Designing a minibinder against an ABM domain-containing protein

The target is an ABM domain-containing protein from the Bacteroidota/Chlorobiota group, possibly a single domain of it. Its binding site combines helices, strands and loops.

Target sequence: MKTNLLIGIICLALFTTKTYAQTAIVNSQTEAKKSETMKQIFIDKFIVPKKSKQEFLERVHINRNFIKHLNGFIKDEAYERTDENGNLIYMTIAVWENETVLKKAKETVQAEYKKEGFNISEMFERLNIVMDRNIYKEAEKP

Starting binder, 71 residues: SSERRREIVRENRSAALELLVWNTPGSSDSSSPAARAAAAFRAFLRRRGKRVSELDDDEVLEGAREMLEHL

All structures and binding outcomes here are computed, not measured.

On the binder's first helix, Val21 rests against target Ile120, Phe124 and Met131, and Trp22 against target Lys106, Val109, Gln110 and Tyr113. Binder Arg13, Leu17 and Glu18 meet the patch formed by target Ser121 and Glu125. The loop after this helix follows target Arg133 to Ile135 and reaches Glu99. Each variant changes the best binder so far, the incumbent, and is compared with it.

1. Asp29Gln with Pro33Ile is predicted to weaken binding. In the incumbent, loop residue Asp29 only grazes target Glu99 and Lys103, while Pro33, in the second helix, has no lasting contact. The variant cannot be placed reliably on the target and is dropped. Losing a charge or proline's rigidity may matter, but the contacts do not say which.

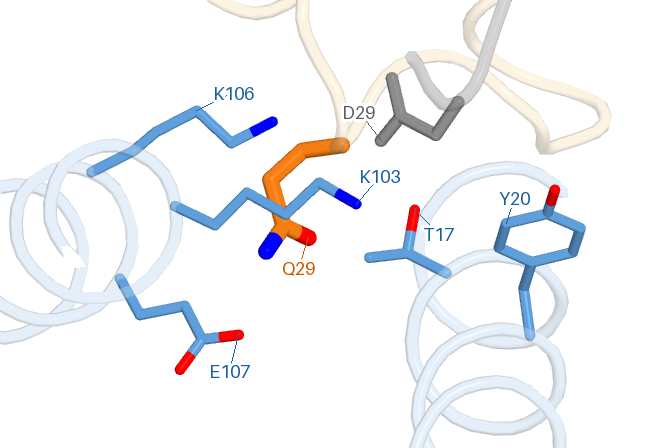
Asp29Gln on the earlier pose near target Lys103 and Lys106, with the old side chain gray, the new one orange and target residues blue. Each close-up shows one of several predicted models, with close polar atoms joined by dashes; only those that persist from model to model count as bonds in the text.

2. Thr24Pro is expected to help greatly and is carried forward. The loop threonine lies against target Phe42, Arg133, Asn134 and Ile135, and proline keeps all but Asn134. With no new partner, the gain plausibly comes from shape: proline's ring restricts the backbone and may hold neighboring binder Pro25 ready for its backbone hydrogen bond with target Ile135.

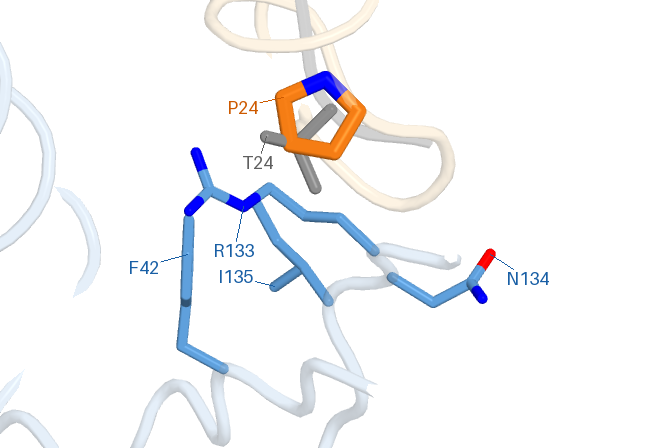
Thr24Pro beside target Phe42, Arg133, Asn134 and Ile135.

3. Ser28Lys ranks far lower, so serine stays. This loop serine hydrogen-bonds to target Glu99, whereas the variant has no dependable bound arrangement. Lysine might seem a natural partner for glutamate, but a long, flexible side chain may not fit where a short hydroxyl-bearing one does.

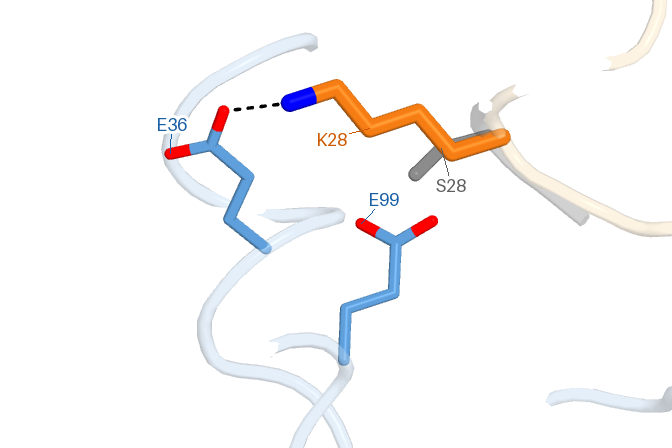
Ser28Lys with target Glu36 and Glu99.

4. Glu18Tyr with Val21Ala is predicted to impair binding severely, and neither is kept. Binder Glu18 hydrogen-bonds to target Ser121, and binder Val21 covers the hydrophobic patch of target Ile120, Phe124 and Met131. The variant's placement is uncertain. Alanine probably underfills the patch and tyrosine may disturb the polar contact, but their effects cannot be separated.

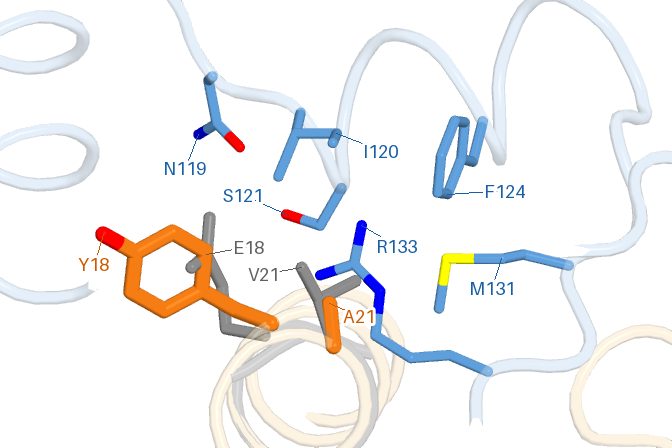
Glu18Tyr and Val21Ala on the earlier pose, with target Ile120, Ser121, Phe124 and Met131.

5. Val21Leu with Arg51Pro is expected to hurt, and the incumbent stands. Leucine retains target Ile120, Met131 and the backbone hydrogen bond to Arg133, but trades packing against Phe124 for Arg133 as the binder shifts. Binder Pro51 touches target Val130, as arginine does. The longer leucine may fit the patch less neatly, or proline may distort its loop.

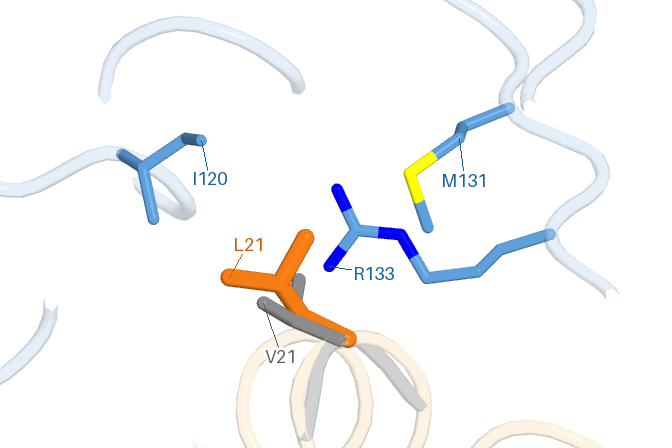
Val21Leu with target Ile120, Met131 and Arg133, the old binder overlaid on the new pose.

6. With Leu17Asn and Trp22Asp, the variant is expected to be a much weaker binder and is discarded. In the incumbent, Leu17 leans on target Ser121 and Glu125, and Trp22 spreads across target Lys106, Val109, Gln110 and Tyr113. No convincing complex emerges afterward, probably because small polar side chains cannot replace that nonpolar surface.

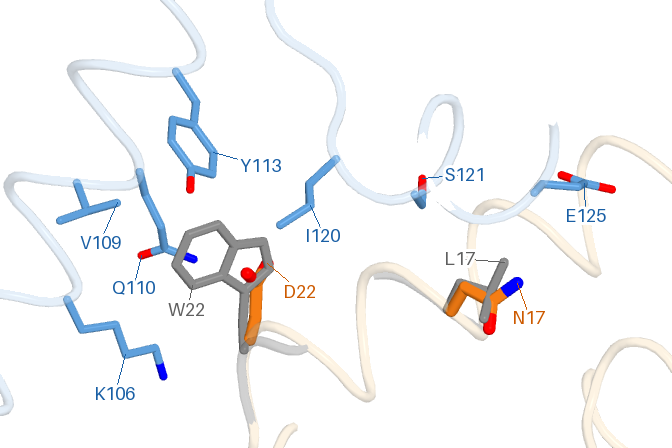
Leu17Asn and Trp22Asp on the earlier pose, with target Lys106, Tyr113, Ser121 and Glu125.

7. Asn23Phe with Ser53Gln is predicted to strengthen binding, and both loop changes join the incumbent. Binder position 23 only brushes target Lys106 before and after. Ser53 has no steady partner, but the longer glutamine hydrogen-bonds to the backbone of target Ile129. Elsewhere, binder Ser28 settles against target Glu99, and binder Pro24 leaves target Phe42. The new bond is a plausible cause, though neither change is tested alone.

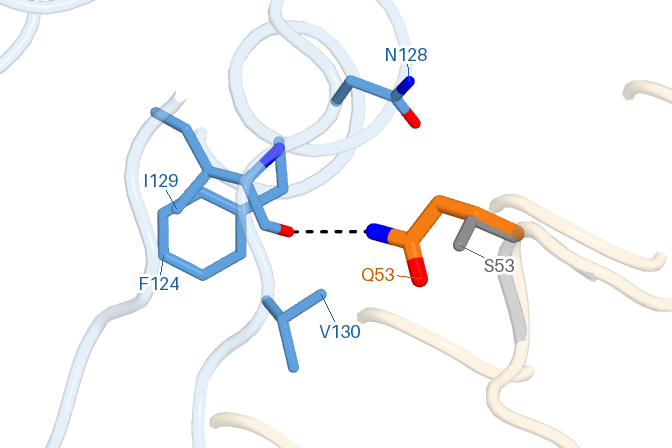
Ser53Gln with target Phe124, Asn128, Ile129 and Val130, the old binder overlaid on the new pose.

8. Asp29Ser ranks lower, so aspartate remains. Neither side chain holds a steady target contact here. Binder Leu17 gains packing against target Glu125, while binder Ser28 loses its packing against target Glu99. These exchanges explain little, but both replacements of Asp29 remove a negative charge, which may be useful near the target's lysines.

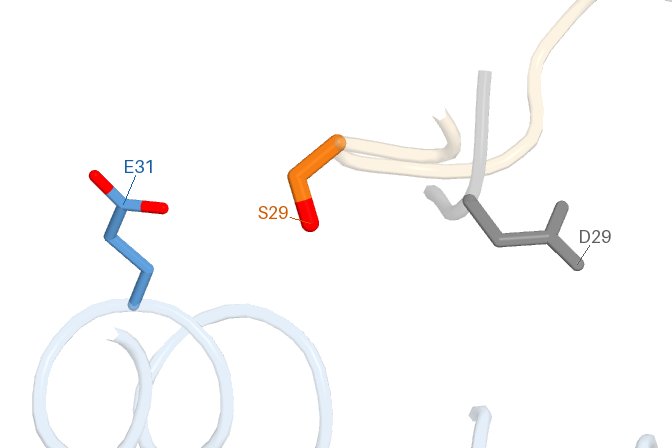
Asp29Ser with target Glu31, the old binder overlaid on the new pose.

9. Glu18Val with Ser28Glu is expected to hurt badly and is set aside. The incumbent's Glu18 bonds to target Ser121 and its Ser28 touches target Glu99; the variant's contacts cannot be assigned with confidence. Valine's side chain cannot hydrogen-bond, and the new glutamate may be repelled by Glu99.

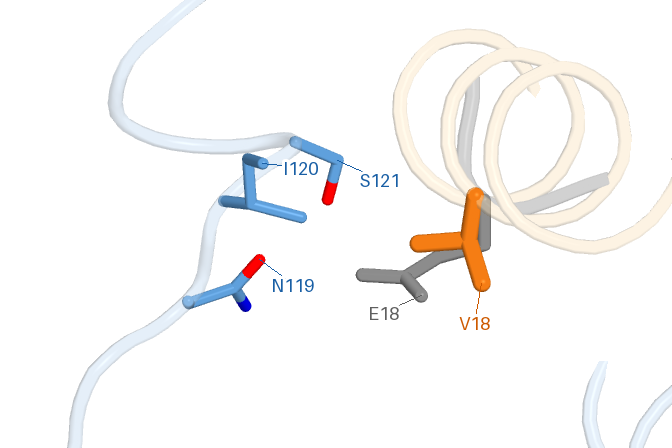
Glu18Val on the earlier pose, with target Asn119, Ile120 and Ser121.

10. Glu18Val, now paired with Pro33Tyr, is predicted to weaken binding sharply, leaving the incumbent in place. Again the binder finds no reliable position. Since binder Pro33 has no regular target partner, suspicion falls on the lost bond to target Ser121, although removing proline could also alter the second helix.

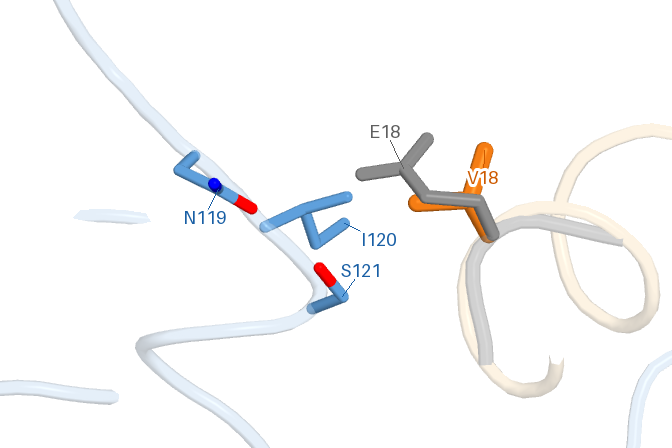
Glu18Val overlaid on the earlier pose near target Asn119, Ile120 and Ser121.

11. Pro24Asp with Ser28Gly ranks far lower and is not adopted. Binder Pro24 sits against target Arg133 and Ile135, and binder Ser28 against target Glu99. Aspartate could in principle pair with the arginine, yet no trustworthy pose results. Both changes allow more backbone freedom, so the loop may lose its shape.

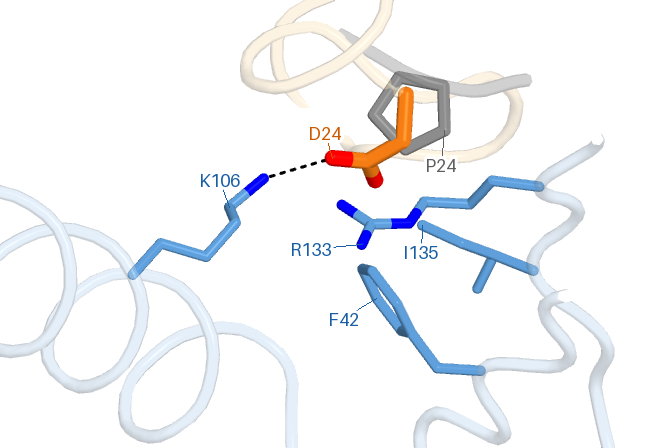
Pro24Asp among target Phe42, Lys106, Arg133 and Ile135.

12. Glu18His with Pro33Tyr is predicted to impair binding greatly, and both are dropped. Histidine can form hydrogen bonds, but may lack the reach or charge that suits glutamate to target Ser121. The variant's bound position is unresolved, and the accompanying change prevents blaming position 18 alone.

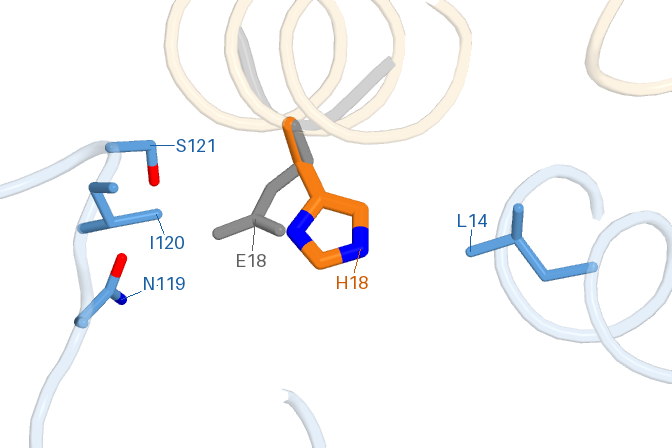
Glu18His on the earlier pose, with target Asn119, Ile120 and Ser121.

13. The variant carrying Val21Tyr and Pro24Gln is expected to be a far weaker binder, so the incumbent holds. Tyrosine keeps valine's partners and adds a hydrogen bond to target Tyr113; glutamine keeps proline's, touches target Phe42 and bonds to Lys106. However, the binder shifts: its Trp22 stops packing against target Lys106, its Pro25 loses the backbone bond with target Ile135, and its Ser28 leaves target Glu99. The larger side chains seem to gain contacts at the expense of the surrounding fit.

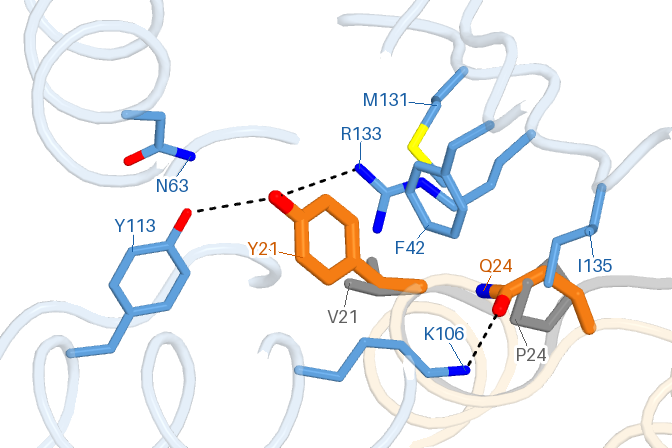
Val21Tyr and Pro24Gln with target Phe42, Lys106, Tyr113, Met131, Arg133 and Ile135.

14. Arg13Lys with Leu17Lys ranks far lower and is discarded. In the incumbent, Arg13 both lies against target Glu125 and forms a salt bridge with it, while Leu17 touches target Ser121. Each lysine makes a salt bridge to Glu125, but the packing disappears. Charge pairing alone appears a poor substitute for close fit.

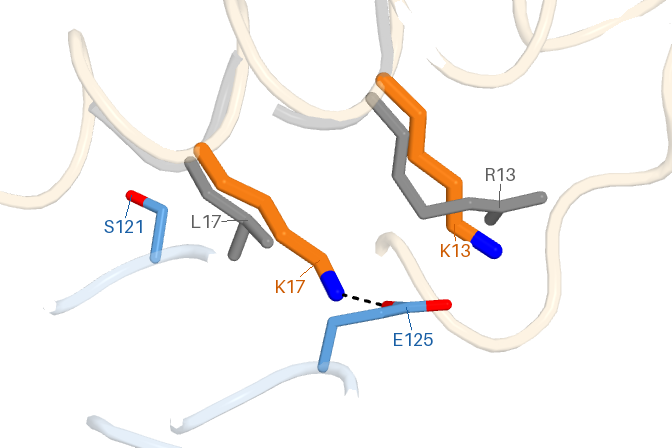
Arg13Lys and Leu17Lys with target Ser121 and Glu125.

15. Ile8Leu with Arg51Ser is predicted to improve binding, and both are carried forward. Position 8, in the binder's first helix, has no steady target contact either way, and serine keeps arginine's contact with target Val130. Binder Gln53 gains a hydrogen bond to the backbone of target Phe124. A smaller residue at 51 may let the loop settle, though Leu8 could contribute indirectly.

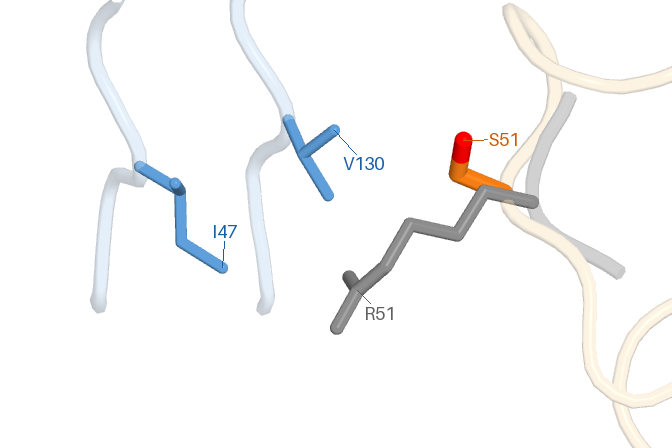
Arg51Ser with target Ile47 and Val130.

16. Asn12Tyr with Ala35Gly is expected to help, and this variant becomes the incumbent. These positions, in the binder's first and second helices, make no lasting target contact before or after. Binder Pro25 loses packing against target Asn134, as does binder Ser28 against target Glu99. The contacts do not explain the gain.

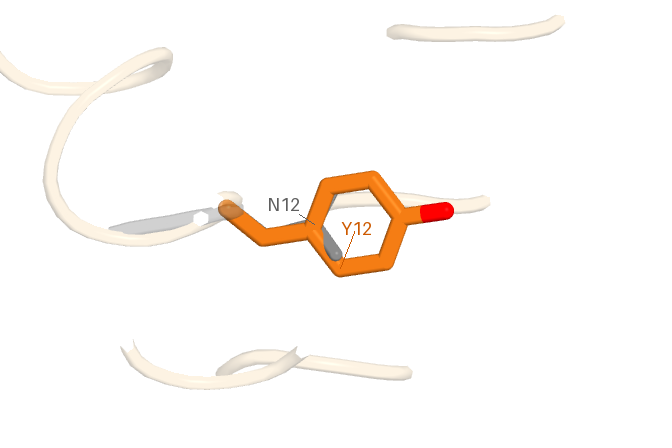
Asn12Tyr, with no target residue close enough to be drawn.

The last incumbent is the best design overall and ranks far higher than the start. It carries Ile8Leu, Asn12Tyr, Asn23Phe, Thr24Pro, Ala35Gly, Arg51Ser and Ser53Gln. In its confidently predicted interface, binder Ser14 also hydrogen-bonds to target Ser121, binder Asp29 forms a salt bridge with target Lys106, and binder Gln53 rests against target Asn128.

Final sequence: SSERRRELVREYRSAALELLVWFPPGSSDSSSPAGRAAAAFRAFLRRRGKSVQELDDDEVLEGAREMLEHL

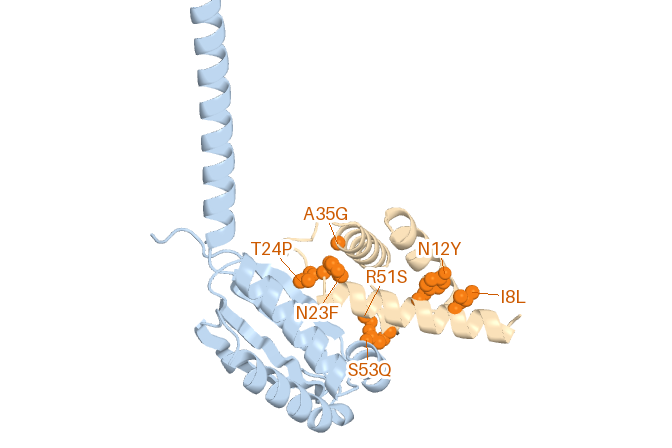
The final complex, with the target pale blue, the binder pale orange and side chains that differ from the start as orange spheres.

Against this target, the predictions favor a helix with a nonpolar center: compact Val21 on target Ile120, Phe124 and Met131, and broad Trp22 along the target helix from Lys106 to Tyr113. Beside these, they favor binder Arg13 for its salt bridge and packing with target Glu125, nonpolar Leu17, and Glu18 for its hydrogen bond to target Ser121. All these preferences are inferred from paired changes.

In the binder's loops, single changes support rigid Pro24, small polar Ser28 and acidic Asp29. The favored designs also keep Pro25's backbone bond to target Ile135, and combine a small Ser51 on target Val130 with a Gln53 long enough to reach the target backbone. The predictions argue against resizing Val21, replacing nonpolar packing with charges, loosening the loop around Pro24, or adding hydrogen bonds at the cost of the existing fit.